The target was an anti-sigma factor antagonist from Leptospira.

Target sequence: MLIRSEIRENHIVLTVLEDILMDNSRDFHSEFEESMKTGNPEIISFFLGKVKFIDSSGIGIIIKVRNQVREKNGIVNIFGLNKSLNSVFRLSGLDKIVNLYTSEEFLSKYPIFQEFVDQNSK

Starting nanobody binder, numbered sequentially along the chain: QVQLVESGGGVVQPGRSLRLSCAASGFSVRDNAIGWYRQAPGKQRELVASISTILGLINYADSVKGRFTISRDNSKNTMYLQMNSLKPEDTAVYYCATVLTGRGYLPVYWGQGTQVTVSS

In silico complex, binder last:
């Protein structure tokens, strides 16, 4: 299991449990699609607090997922990146096509996930 | 071996210009995402400007738009940051950085930094 989901109203938070690499990118995408079958969410937020590394296949899957969500007029957020991954996302320009938040910024915009953030900020 | 070497920092008066250079070795500035970060005293390191190969975009922090220009010279494997109309709030250590594609995971490589001080 690569993705654990929590949904509240029209907003799903997808906790990514492993690094996103070539070896698991197809399985990651399949689990994402399965998560989208429930609740018809309009806001999709990936929590990457457990992710240490990503490769070019992982970047490609994030772009593919973002495009799929945008086709349905959804919003893609990413939060909880460590400093190294934050730099990867910003240098690569991914911050221009998805919303990047610290956990504090995420909670400020989506207070319904207060308990999630409290449990996962450790 | 990947190396990034910044140069061109210094002390200047407000309103003046500086050009920073970042000489790269061990990778091509044409083929990889490259950029400039800065860190002011007591602040977190922030992205100033980048050239993204993934999206084909050149990006600037809002605080430097219209004043700073990032560029590269592929024949010299060198990245530049032209900094015009410098303000005291631009005072920081400036770092060049790259994310290399074609390596397993995507590491970020940093230069050692060059100090820019804007004071009257």

All structures and binding effects described here were computed, and none was measured.

Trial 1 changed Ile51 to Gly and Ser52 to Ile in the binder's CDR2. The pair was predicted to weaken binding, so the starting design remained the template, the best design so far. The mutations removed one branched side chain and put another in place of a small hydroxyl. Neither design could be placed reliably on the target, so contacts could not explain the loss.

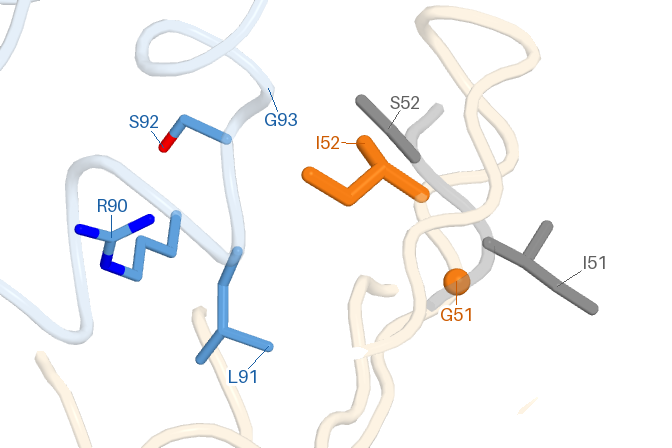
Binder Ile51 to Gly and Ser52 to Ile, with old side chains gray, new ones orange, and target Arg90, Leu91, Ser92 and Gly93 blue. Only one of the repeated predictions is pictured each time, with dashes for its possible hydrogen bonds; some don't hold up in repeat predictions, and the text doesn't count them.

Trial 2 changed Tyr105 to Ile and Leu106 to His in CDR3. With the template as the baseline, this lowered predicted affinity. The loop lost a phenol ring and traded an aliphatic side chain for a polar imidazole, but how it met the target was uncertain.

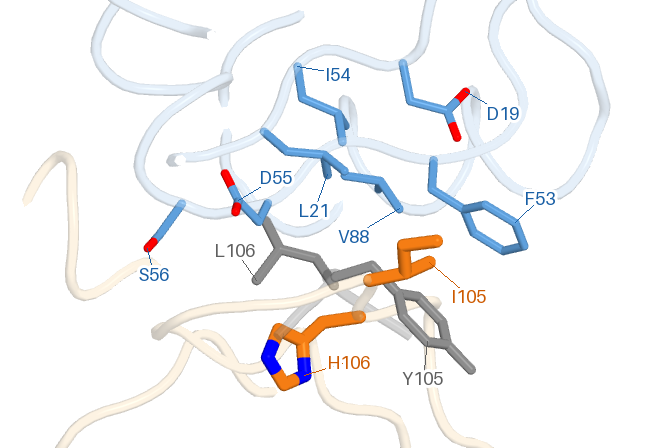
Binder Tyr105 to Ile and Leu106 to His, with target Phe53, Ile54, Asp55, Ser56 and Val88.

In trial 3, Ser52 to Ala and Leu55 to Glu in CDR2 left the binder's modelled hold looser than the template's. A hydroxyl was removed and a hydrophobic side chain became acidic, with no dependable complex to show which mattered.

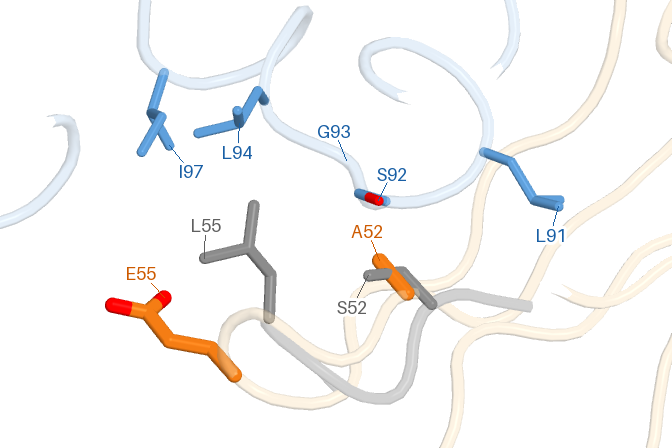
Binder Ser52 to Ala and Leu55 to Glu, with target Leu91, Ser92, Gly93, Leu94 and Ile97.

Trial 4 combined Leu106 to Lys and Val108 to Lys, and the predicted consequence was weakened binding. Two positive charges replaced nonpolar surface in CDR3. Lysine is costly to bury, though the placement was too doubtful to confirm that cause.

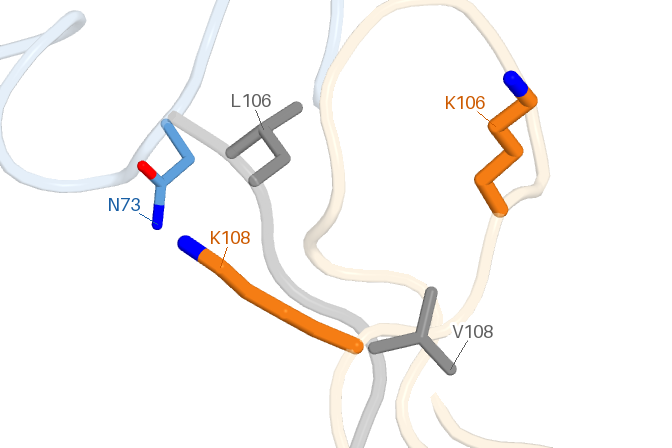
Binder Leu106 to Lys and Val108 to Lys with target Asn73, the old binder overlaid on the new pose.

Trial 5 altered the binder by Ala97 to Trp and Val99 to Gly, and impaired binding followed in the prediction. Adding bulk at the base of CDR3 and flexibility just beyond it may have disturbed the loop, but no trustworthy contacts were available.

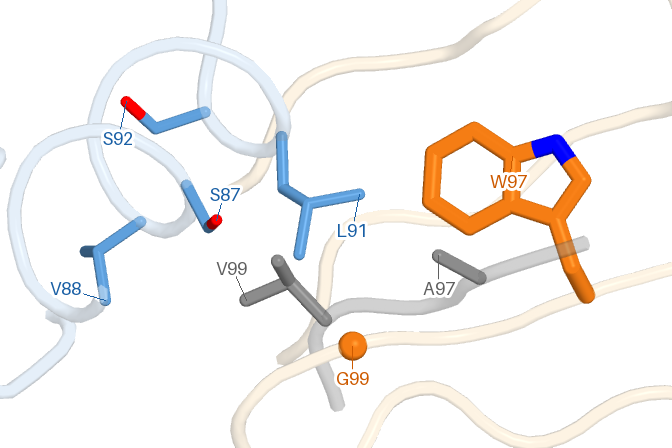
Binder Ala97 to Trp and Val99 to Gly, with target Ser87, Val88, Leu91 and Ser92.

In trial 6, Gly35 to Thr in CDR1 and Leu55 to Tyr in CDR2 sent predicted binding downward. Both mutations added bulk and a hydroxyl. The binding geometry stayed unresolved, leaving the result unexplained.

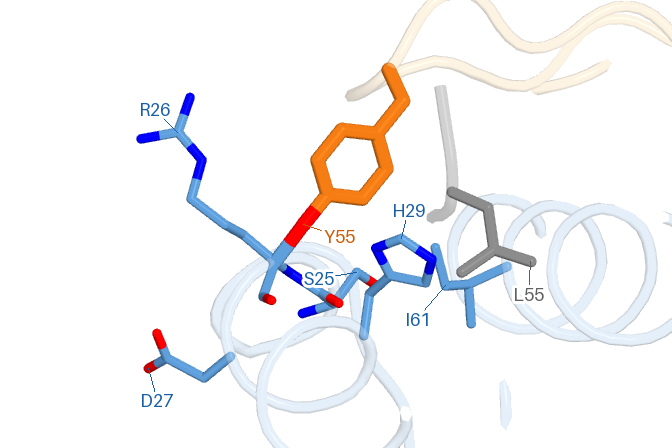
Binder Leu55 to Tyr with target Ser25, Arg26, Asp27, His29 and Ile61, the old binder overlaid on the new pose.

Trial 7 made Ile54 to Thr in CDR2 and Leu106 to His in CDR3. Their computed effect was to weaken binding. Each loop exchanged a hydrophobic side chain for a more polar one, again without a credible interface to interpret.

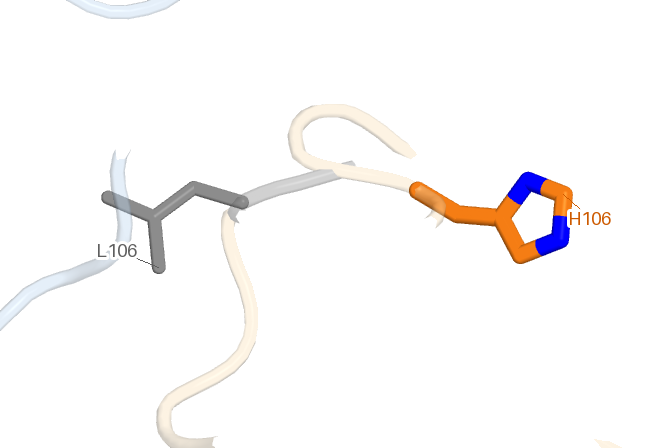
Binder Leu106 to His, the old binder overlaid on the new pose, with no target residue near enough to draw.

Trial 8 paired Ser50 to Lys in CDR2 with Leu106 to Val in CDR3. Relative to the template, predicted affinity fell. The first mutation added a long, charged side chain and the second shortened a nonpolar one, but their target partners could not be assigned.

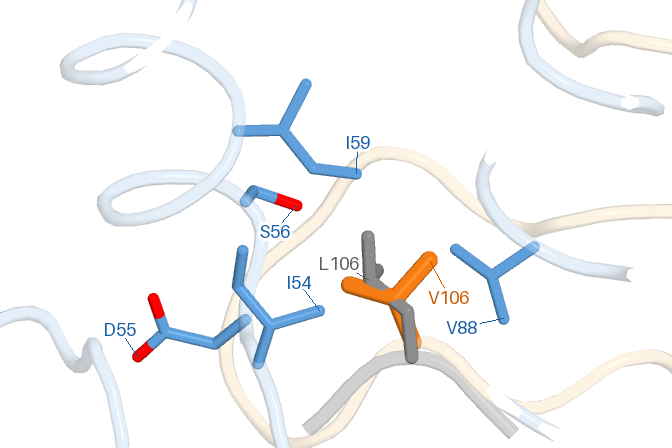
Binder Leu106 to Val, with target Ile54, Asp55, Ser56, Ile59 and Val88.

In trial 9, Leu55 to Thr in CDR2 and Val99 to Ser in CDR3 loosened the binder's predicted grip. Both put small hydroxyl-bearing residues in place of hydrophobic ones, with no reliable contacts to account for the loss. The starting design was still the template.

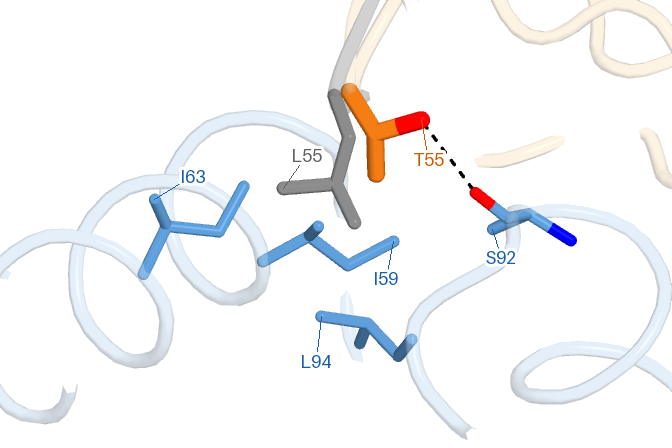
Binder Leu55 to Thr with target Ile59, Ile63, Ser92 and Leu94, the old binder overlaid on the new pose.

Trial 10 introduced Ile54 to Phe in CDR2 and Pro107 to Gln in CDR3. The consequence was greatly strengthened predicted binding, and this design became the template. The binder, previously without a settled position, now had a defined one. Its Phe54 rested against target Ile59, a helix residue whose nonpolar side chain suits an aromatic ring, while its Gln107 only grazed target Val88. Removing proline may have freed the CDR3 backbone to fit the target, but the trial did not separate the two mutations.

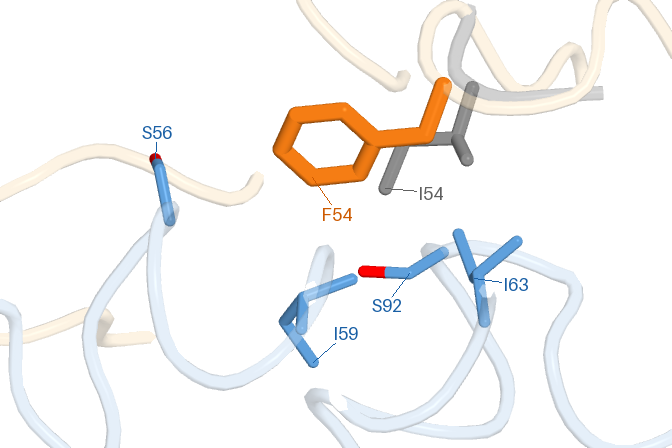
Binder Ile54 to Phe, with target Ser56, Ile59, Ile63 and Ser92.

Trial 11 altered the new template by Arg30 to Lys in CDR1 and Leu55 to Glu in CDR2. Essentially no net effect on predicted binding followed, and neither was kept. Binder position 30 made no lasting target contact with either basic residue. Leu55 had lain against target Gly93 and Ile97, and Glu55 lost those contacts, suggesting that they contributed little.

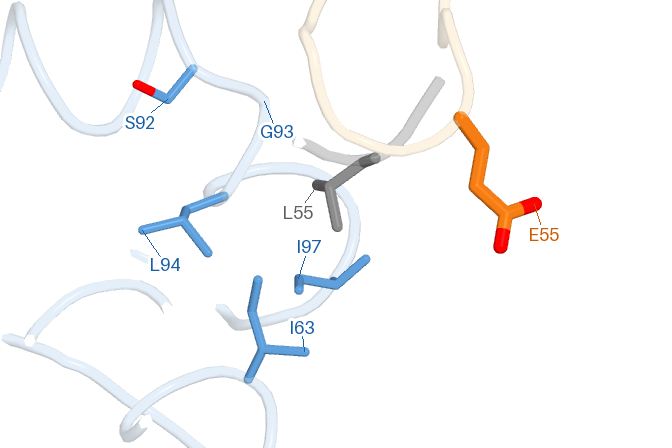
Binder Leu55 to Glu, with target Ile63, Ser92, Gly93, Leu94 and Ile97.

In trial 12, Asn59 to Trp in CDR2 and Leu106 to Met in CDR3 moved predicted binding downward, and the template stood. Binder Asn59 had both packed against target Lys96 and hydrogen-bonded to it, whereas Trp59, lacking a side-chain oxygen, kept only the packing. Met106 retained leucine's backbone hydrogen bond with target Ile54 and its contacts with target Ile54, Asp55 and Val88, but touched polar Ser56 instead of hydrophobic Ile59. Either difference could have caused the decline.

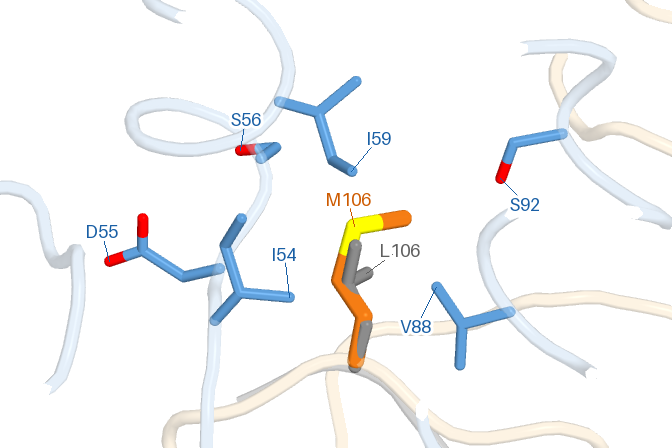
Binder Leu106 to Met, with target Ile54, Asp55, Ser56, Ile59, Val88 and Ser92.

Trial 13 made Leu55 to Glu in CDR2 and Gln107 to Pro in CDR3. Together they were predicted to weaken binding severely, and both were discarded. In the template, Leu55 had met target Gly93 and Ile97 and Gln107 had brushed target Val88, but the variant had no reliable placement at all. Since Glu55 had been tolerated in trial 11, proline was the likelier cause. Its ring may have constrained the backbone next to binder Leu106, which had hydrogen-bonded to the target.

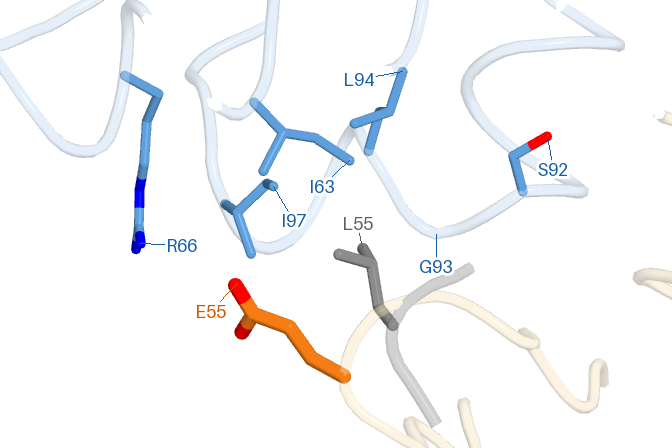
Binder Leu55 to Glu, with target Ile63, Arg66, Ser92, Gly93, Leu94 and Ile97.

Trial 14 changed Ser50 to Ile in CDR2 and Leu106 to Ile in CDR3. Against the template, predicted affinity dropped sharply, and neither was kept. Binder Ser50 had only skimmed target Leu91, while Leu106 had nestled among target Ile54, Asp55, Ile59 and Val88. Afterward, the complex could no longer be modelled with confidence. Isoleucine may have crowded position 50, or its branching close to the backbone may have fitted poorly at 106.

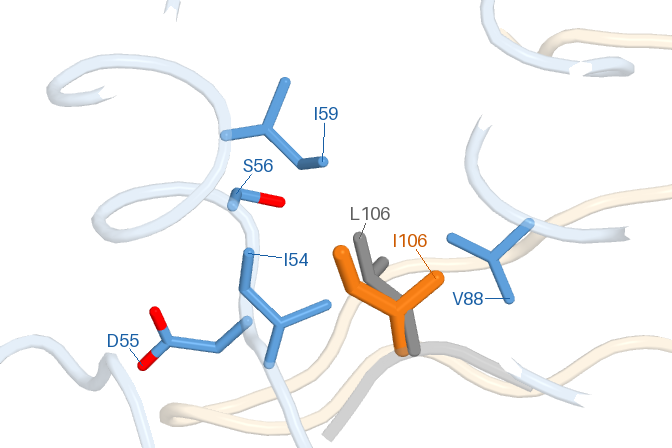
Binder Leu106 to Ile with target Ile54, Asp55, Ser56, Ile59 and Val88, the variant overlaid on the template's pose.

In trial 15, Ser52 to Ala and Leu57 to Ile in CDR2 left the predicted hold tighter than the template's, and both were carried forward. Binder Ser52 had hydrogen-bonded to the backbone of target Ser92, and Ala52 packed against that residue instead. Leu57 had scarcely reached target Lys96, whereas Ile57 lay against it, plausibly using lysine's long hydrocarbon stem. Closer packing may have outweighed the lost hydrogen bond, though neither mutation was tested alone. Ala52 had also appeared in the unfavorable trial 3, with a different partner mutation and template.

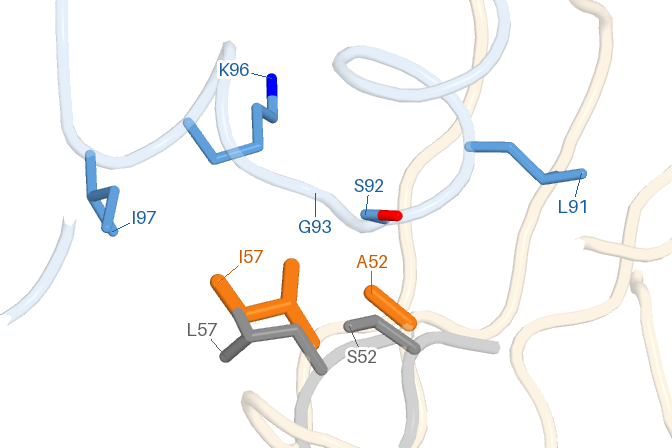
Binder Ser52 to Ala and Leu57 to Ile, with target Leu91, Ser92, Gly93, Lys96 and Ile97.

The best design overall carried Ser52 to Ala, Ile54 to Phe, Leu57 to Ile and Pro107 to Gln. It was predicted to bind far better than the start, with an interface modelled at moderate confidence.

Final sequence: QVQLVESGGGVVQPGRSLRLSCAASGFSVRDNAIGWYRQAPGKQRELVASIATFLGIINYADSVKGRFTISRDNSKNTMYLQMNSLKPEDTAVYYCATVLTGRGYLQVYWGQGTQVTVSS

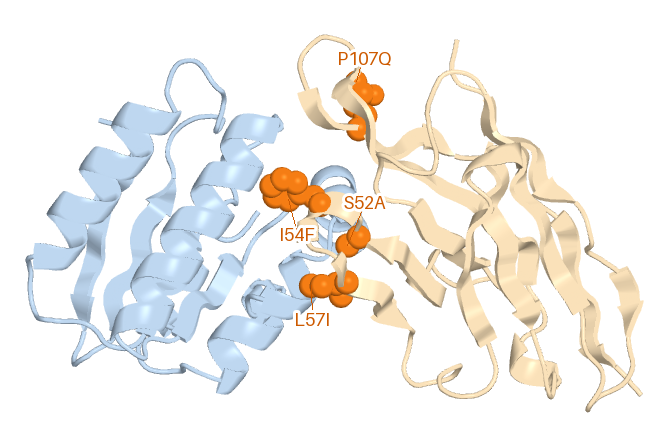
The whole final complex, with the target pale blue, the binder pale orange and side chains that differ from the start as orange spheres.

For this target, the predictions favored a largely hydrophobic binder surface laid across helix residues and adjoining loops. Binder Leu106 appeared central, pairing its backbone with target Ile54 and contacting target Asp55, Ile59 and Val88, while neighboring Tyr105 met target Phe53. Binder Ala33, Val99 and framework Tyr37 surrounded target Leu91, Val108 covered target Ser87 and Val88, and framework Leu47 lay against target Arg90.

In CDR2, the favored combination was a small Ala52 against target Ser92, an aromatic Phe54, which ended up against target Ile63, and a branched Ile57 and hydrogen-bonding Asn59 at target Lys96. Leu55 touched target Ile63, Gly93 and Ile97 but had seemed dispensable. The predictions argued against proline at binder position 107 and, more tentatively, against bulk at 50 or 59 and against replacing Val99 or Leu106. Every design with His, Lys, Val, Met or Ile at 106 fared worse, although always alongside a second mutation, so leucine remained the favored side chain there.